Minibinder design against a DUF1488 domain-containing protein

A glutamate on a loop of the target, a DUF1488 domain-containing protein from Alphaproteobacteria, meets side chains from two helices of a 68-residue minibinder. The structures and outcomes described here are all computed predictions, and none has been measured.

Target sequence: MSLSFPNRSRSYDASARRIRFIGHDGMFEVPFLVEADVFPEANTEAGYLAAFDAGRDAIQQVAMKAYGYARRRMYILTPNDFR

Starting binder: SVERDKEIFHKYFREAFDALEKGEVRRARRALRIAKRYYNRNPEEFDILWKPRIKYLEEKISEAEAAQ

In silico complex, binder last:
């Protein structure tokens, strides 16, 4: 089964400083988080979401790579994952 | 130096991003032009998200220019 991202929604959790998005492996939802530090250009919720949208395709590719490496219930993508 | 070039890139990219959010289209265009110049001096020094971020901001500025 391969990971896909038909649900394009995303949200910013200010207390955790992470952007949440959802992948799908068949019927199963796979939650992903992106640390706000991935987006050094932004400093507001609207800014973080705009920065996420700008990089959406590359973020999804990094998420697929992380998913292929190890099965987890949740994935946290950090600046190192984008090097 | 490479570190100074990166600092200049980030400064002007943030400026372009902020300007566009405020509707200051000419300032956004000028800032992005400078940011792209410094990006292109050492493109290998940037993580994989910076190329699509630059492209996205270019497209959004272009849309704003066309609407004026």
């Amino acid at each position: 089964m391969s990971l896909s991202f038909p649900n394009r929604s995303r949200s910013y959790d200010a207390s955790a400083r992470r952007i949440r998005f959802i992948g799908h492996d068949g019927m199963f939802e796979v939650p992903f988080l992106v640390e706000a530090d991935v987006f050094p250009e932004a400093n507001t919720e609207a800014g973080y979401l705009a920065a996420f949208d700008a990089g959406r395709d590359a973020i999804q590719q990094v998420a697929m790579k992380a998913y292929g490496y190890a099965r987890r219930r949740m994935y946290i993508l950090t600046p190192n994952d984008f090097r | 130096s490479v570190e100074r070039d990166k600092e200049i890139f980030h400064k002007y990219f943030r400026e372009a991003f902020d300007a566009l959010e405020k509707g200051e289209v000419r300032r956004a265009r000028r800032a992005l032009r400078i940011a792209k110049r410094y990006y292109n001096r050492n493109p290998e020094e940037f993580d994989i998200l910076w190329k699509p971020r630059i492209k996205y901001l270019e497209e959004k500025i272009s849309e704003a220019e066309a609407a004026q």

That glutamate is target Glu41. Binder Phe13 and Phe17, on helix 1, and Trp50 and Arg53, on helix 3, gather around it. Elsewhere, binder Asp47, Ile48 and Leu49 meet target Phe82. Each mutant is made from and compared with the reference, the best design so far, beginning with the starting binder.

Mutant 1. Y56W replaces a helix 3 tyrosine that rests on target Ala54. The mutant is predicted to bind worse, and the change is dropped. No reliable pose emerges, so there are no new contacts to explain the loss.

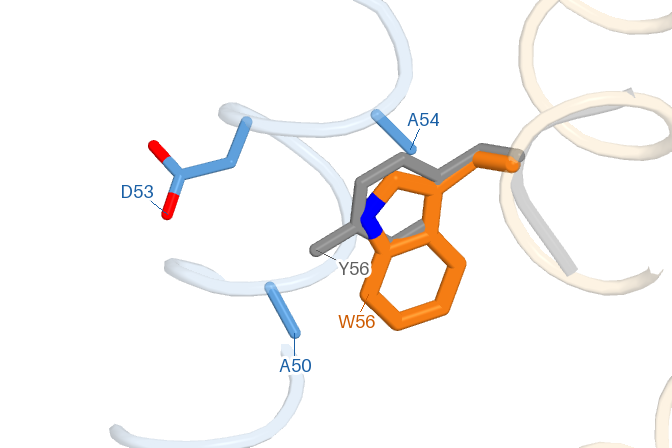
Y56W near target Ala50, Asp53 and Ala54, with the old side chain in gray, the new one in orange and target residues in blue. Throughout, dashed lines are the polar contacts of just the one model drawn; a bond that most other predictions lack is treated as absent in the text.

Mutant 2. R53V removes the helix 3 arginine that forms a salt bridge with target Glu41, lies against target Phe39 and Glu41, and hydrogen-bonds to the backbone of target Val38. Predicted binding is worse, so arginine stays. The binder cannot be placed with confidence, plausibly because the short, uncharged valine can make neither polar interaction.

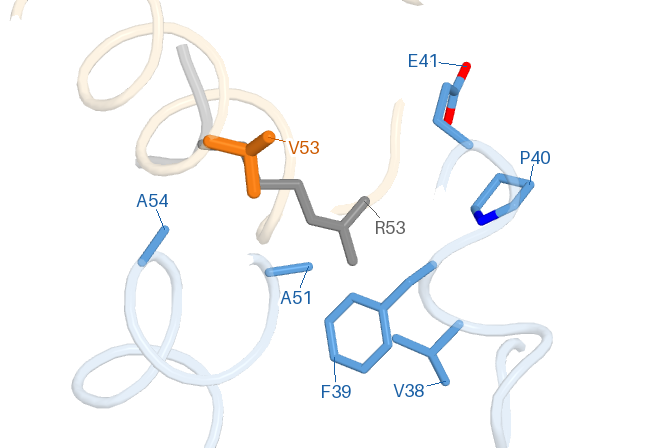
R53V beside target Val38, Phe39 and Glu41.

Mutant 3. F13M+P52N changes a helix 1 phenylalanine that lies against target Glu41 and a helix 3 proline that grazes target Ala54 and Ala58. The pair is predicted to bind worse and is discarded. Its pose is uncertain. Losing the aromatic ring or the proline's backbone restraint could matter, but the two effects cannot be separated.

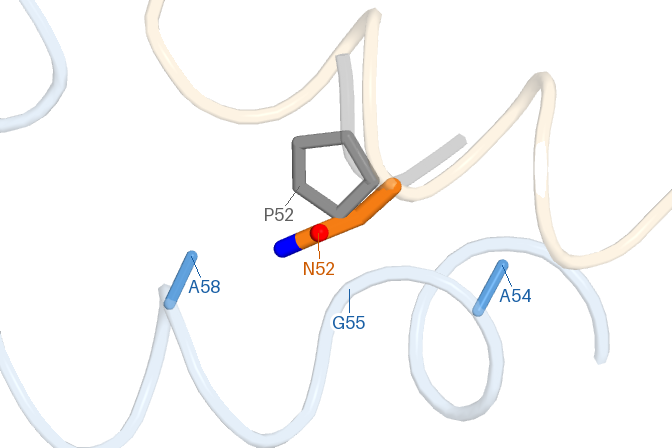
P52N near target Ala54, Gly55 and Ala58.

Mutant 4. R53K exchanges the arginine that contacts target Val38, Phe39 and Glu41 for lysine. This mutant is predicted to bind far better and becomes the reference. Lysine keeps the Val38 hydrogen bond and the Glu41 salt bridge while trading contact with Phe39 for target Ala54, and binder Phe17 now reaches target Ala42. Taken with the valine result, this suggests that the site needs a long, positive side chain and accommodates a compact amine more easily than arginine's broad guanidinium group.

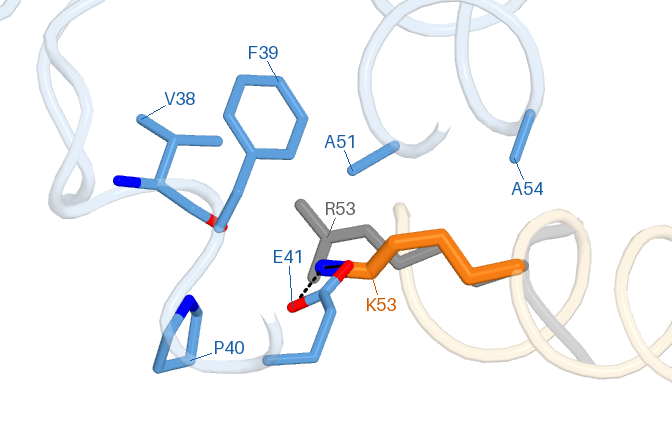
R53K among target Val38, Phe39, Glu41 and Ala54.

Mutant 5. I48Y alters a binder loop residue that leans on target Phe82 and shares a backbone-to-backbone hydrogen bond with it. The design is predicted to bind far worse, and isoleucine is retained. No dependable pose is found. Tyrosine has the same backbone groups, so the likelier problem is that its large ring disturbs the close approach of the two chains.

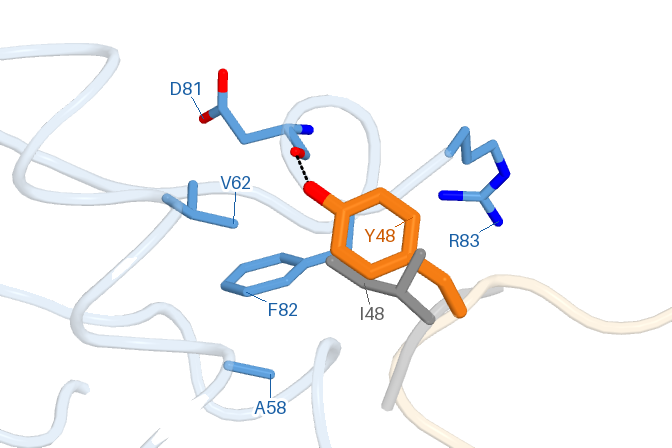
I48Y near target Val62, Phe82 and Arg83.

Mutant 6. R14K+D18Q changes two helix 1 residues: Arg14 hydrogen-bonds to the backbone of target Pro40, while Asp18 has no consistent target contact. The pair is predicted to bind better, and both changes enter the reference. Lys14 lies against target Glu41, and Gln18 hydrogen-bonds to that residue's backbone. The new bond and the removal of a negative charge near the glutamate may both help, though neither change can be credited alone.

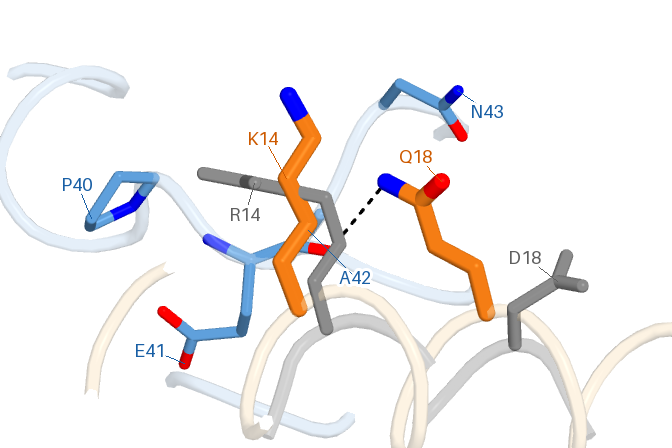
R14K+D18Q along target Pro40, Glu41, Ala42 and Asn43.

Mutant 7. Y56W is made again, now in the updated reference, where binder Tyr56 still rests on target Ala54. Predicted binding is about the same, and tyrosine stays. Tryptophan covers target Ala50 as well as Ala54, apparently to no net benefit. The same change was unfavorable in mutant 1, so its effect seems to depend on the rest of the binder.

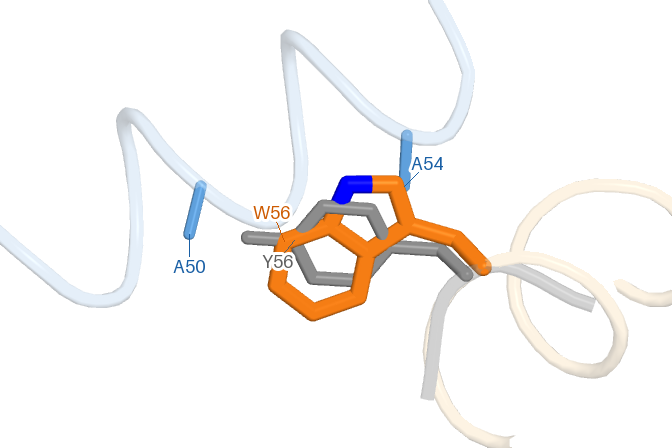
Y56W beside target Ala50 and Ala54.

Mutant 8. F13E puts glutamate in place of the helix 1 ring that lies against target Glu41. The mutant is predicted to bind far worse and is set aside. Binder Glu13 still touches Glu41, bringing two negative charges together. Binder Gln18 loses its hydrogen bond, Phe17 leaves target Ala42 and Gly47 for target Ala50, and binder His10 meets target Pro40. Repulsion probably shifts helix 1 against the target loop.

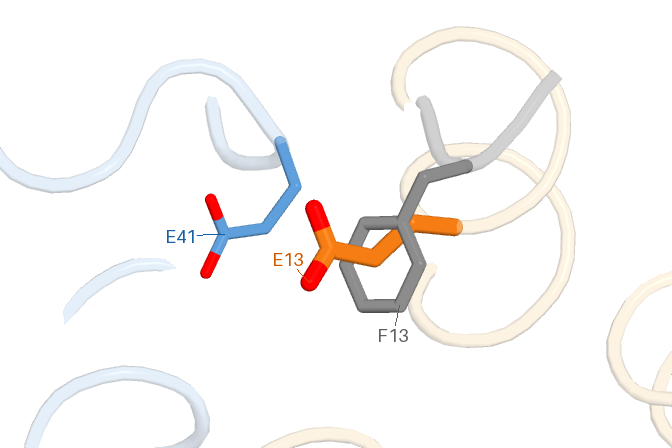
F13E next to target Glu41.

Mutant 9. H10Q replaces a helix 1 histidine that makes no lasting contact with the target. The result is predicted to bind better and becomes the reference. Gln10 only brushes target Pro40, while binder Asp47, in the loop before helix 3, gains contact with target Arg83. These small differences do not clearly explain the gain.

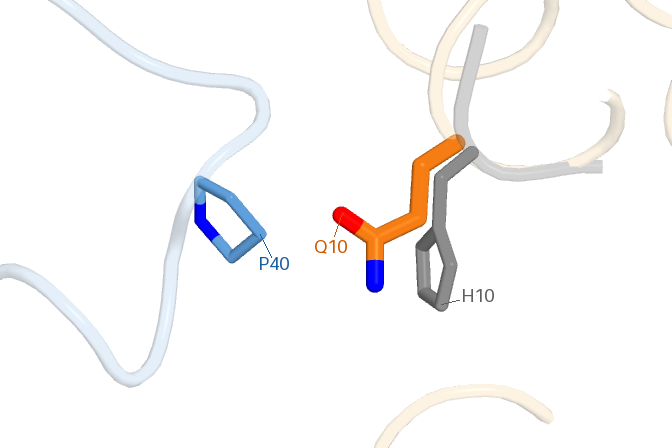
H10Q near target Pro40.

Mutant 10. F17R changes the helix 1 phenylalanine that spreads over target Glu41, Ala42, Gly47 and Ala51. Binding is predicted to be far worse, so phenylalanine is kept. The complex has no well-defined pose. Alanine and glycine offer a shallow, nonpolar surface that likely suits a ring better than a charged group, even with a glutamate nearby.

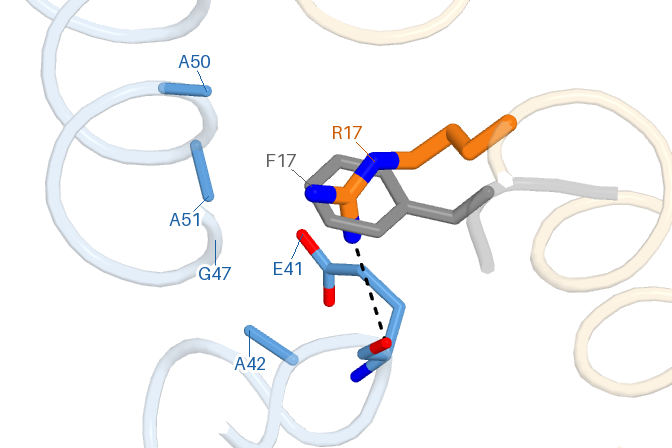
F17R with target Glu41, Ala42, Gly47 and Ala51.

Mutant 11. P52I replaces the helix 3 proline, which makes only glancing contact with target Ala54. This mutant is predicted to bind far worse and is dropped. It cannot be positioned reliably, and so light a contact hardly accounts for the loss. Proline may instead shape the start of helix 3, an idea that also fits mutant 3.

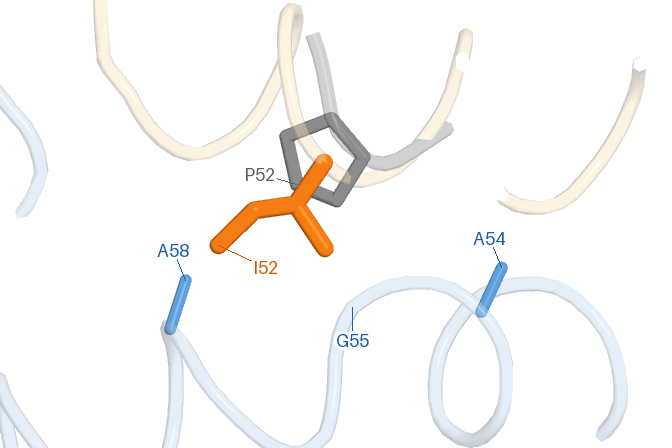
P52I near target Ala54, Gly55 and Ala58.

Mutant 12. Q10R changes the helix 1 glutamine that brushes target Pro40. Predicted binding is essentially unchanged, and the reference keeps glutamine. Arg10 finds no stable partner on the target, although binder Glu21 gains a hydrogen bond to target Thr44. Since arginine does about as well, the gain in mutant 9 may owe more to removing histidine than to a specific glutamine contact.

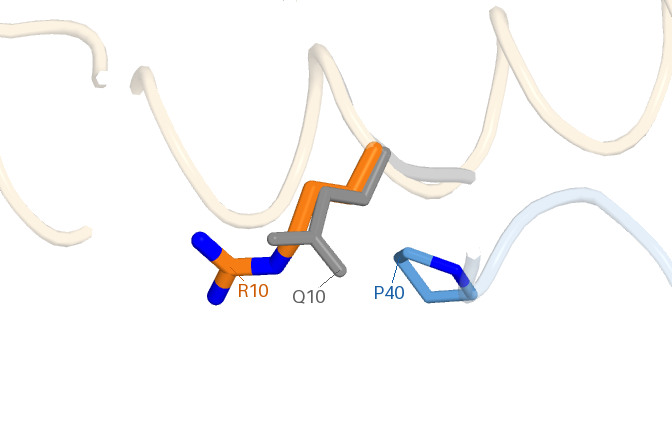
Q10R near target Pro40.

Mutant 13. F13I+D47P alters the helix 1 ring on target Glu41 and the binder loop aspartate that touches target Phe82 and Arg83. Together they are predicted to bind far worse, and neither is kept. Ile13 has no persistent contact, and Pro47 only skims Phe82. Binder Phe17 loses target Ala42 and Gly47, and binder Gln18 loses its hydrogen bond, while helix 3 gains contacts with target Asp53, Ala54 and Ala58. The helix 1 losses echo mutant 8, suggesting that Phe13 helps seat that helix, but the proline may share the blame.

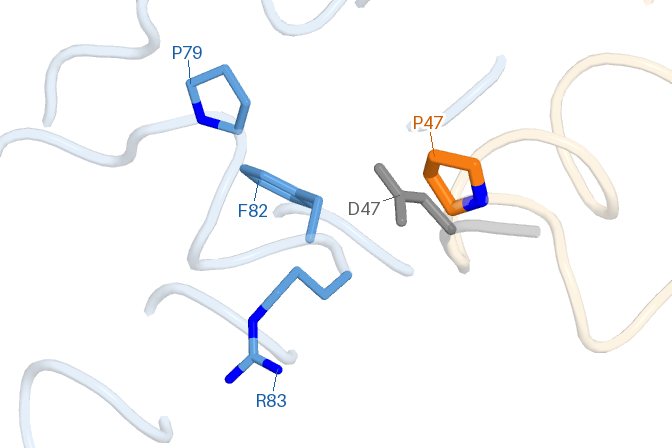
D47P beside target Pro79, Phe82 and Arg83.

Mutant 14. L49D substitutes aspartate for the helix 3 leucine nestled among target Gly55, Ile59 and Phe82. The mutant is predicted to bind far worse, and leucine remains. No trustworthy pose results. A carboxylate in this hydrophobic patch would probably have to shed water without gaining a polar partner.

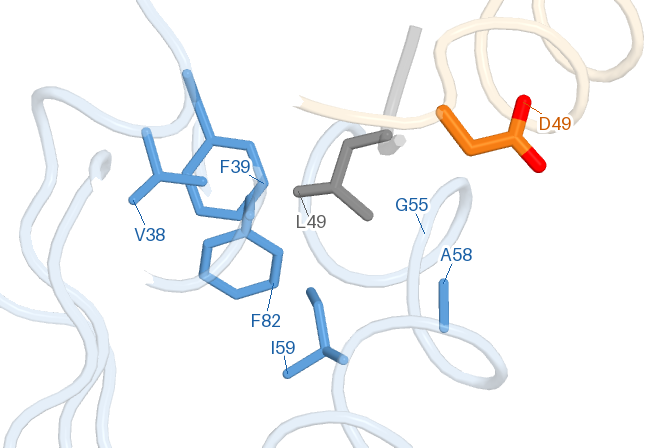
L49D, laid onto the reference's pose, among target Gly55, Ile59 and Phe82.

Mutant 15. K14R+Q18D restores two starting residues on helix 1, where Lys14 touches target Glu41 and Gln18 hydrogen-bonds to its backbone. The reversal is predicted to bind far worse and is not adopted. Its placement is uncertain, but the outcome agrees with mutant 6 in favoring lysine and glutamine as a pair, perhaps for their hold on the Glu41 loop. Their separate contributions remain unknown.

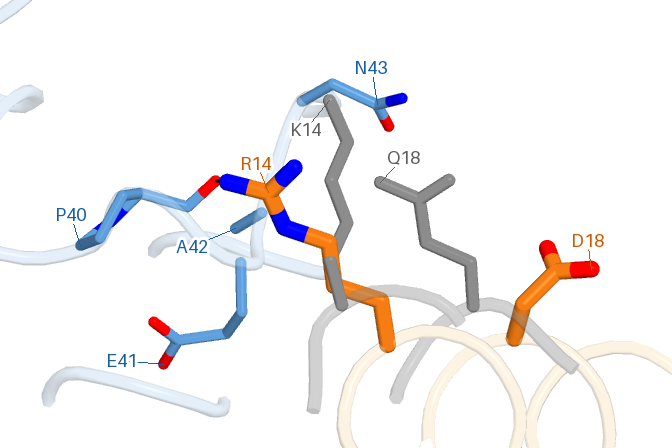
K14R+Q18D along target Pro40, Glu41, Ala42 and Asn43.

Mutant 16. D47E+Y56R changes the binder loop aspartate against target Phe82 and Arg83 and the helix 3 tyrosine on target Ala54. The pair is predicted to bind about as well as the reference, which stands. Glu47 and Arg56 touch the same target residues as their predecessors. Both positions seem to allow some variation, although opposing effects could be cancelling.

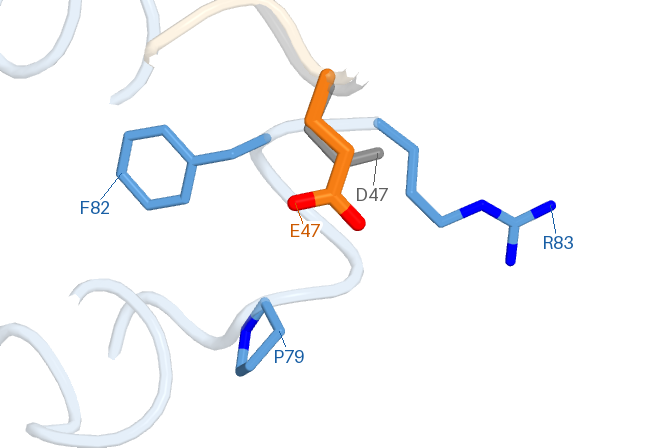
D47E beside target Pro79, Phe82 and Arg83.

The best design overall is mutant 9, which carries H10Q+R14K+D18Q+R53K. It is predicted to bind far better than the starting binder, and its interface is modelled with confidence.

Final binder: SVERDKEIFQKYFKEAFQALEKGEVRRARRALRIAKRYYNRNPEEFDILWKPKIKYLEEKISEAEAAQ

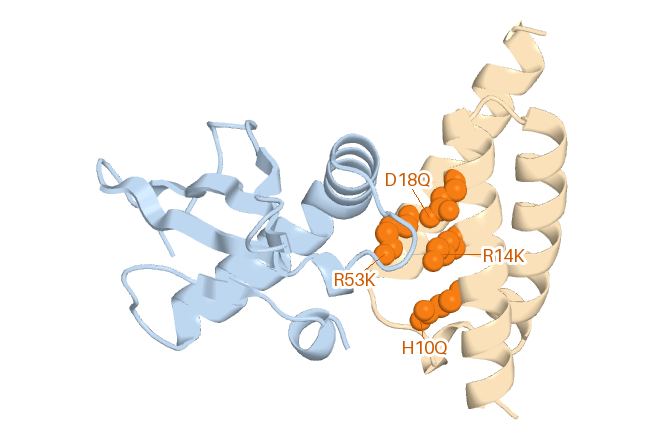
The whole final complex, with the target in pale blue, the binder in pale orange and the side chains that differ from the start as orange spheres.

The predictions favor a binder that holds both the loop around target Glu41 and the hydrophobic patch around target Phe82. At the loop, binder position 53 does best with lysine, which pairs with Glu41 and hydrogen-bonds to the backbone of target Val38. Phenylalanine is favored at binder positions 13 and 17, the first against Glu41 and the second extending over the small target residues beside it. Binder Lys14 and Gln18 are favored together. Binder Trp50 also contacts this loop, but no mutant tests it.

At the hydrophobic patch, the predictions favor leucine at binder position 49 and isoleucine at 48, whose backbone pairs with that of target Phe82. Binder Pro52 is worth keeping despite its slight contact. There is more latitude elsewhere in the binder: position 10 takes glutamine or arginine, position 56 accepts tryptophan in an improved background, and Glu47 and Arg56 are tolerated together. The predictions argue against a negative charge at binder position 13 or 49, arginine at 17, tyrosine at 48, isoleucine at 52 and a short nonpolar side chain at 53.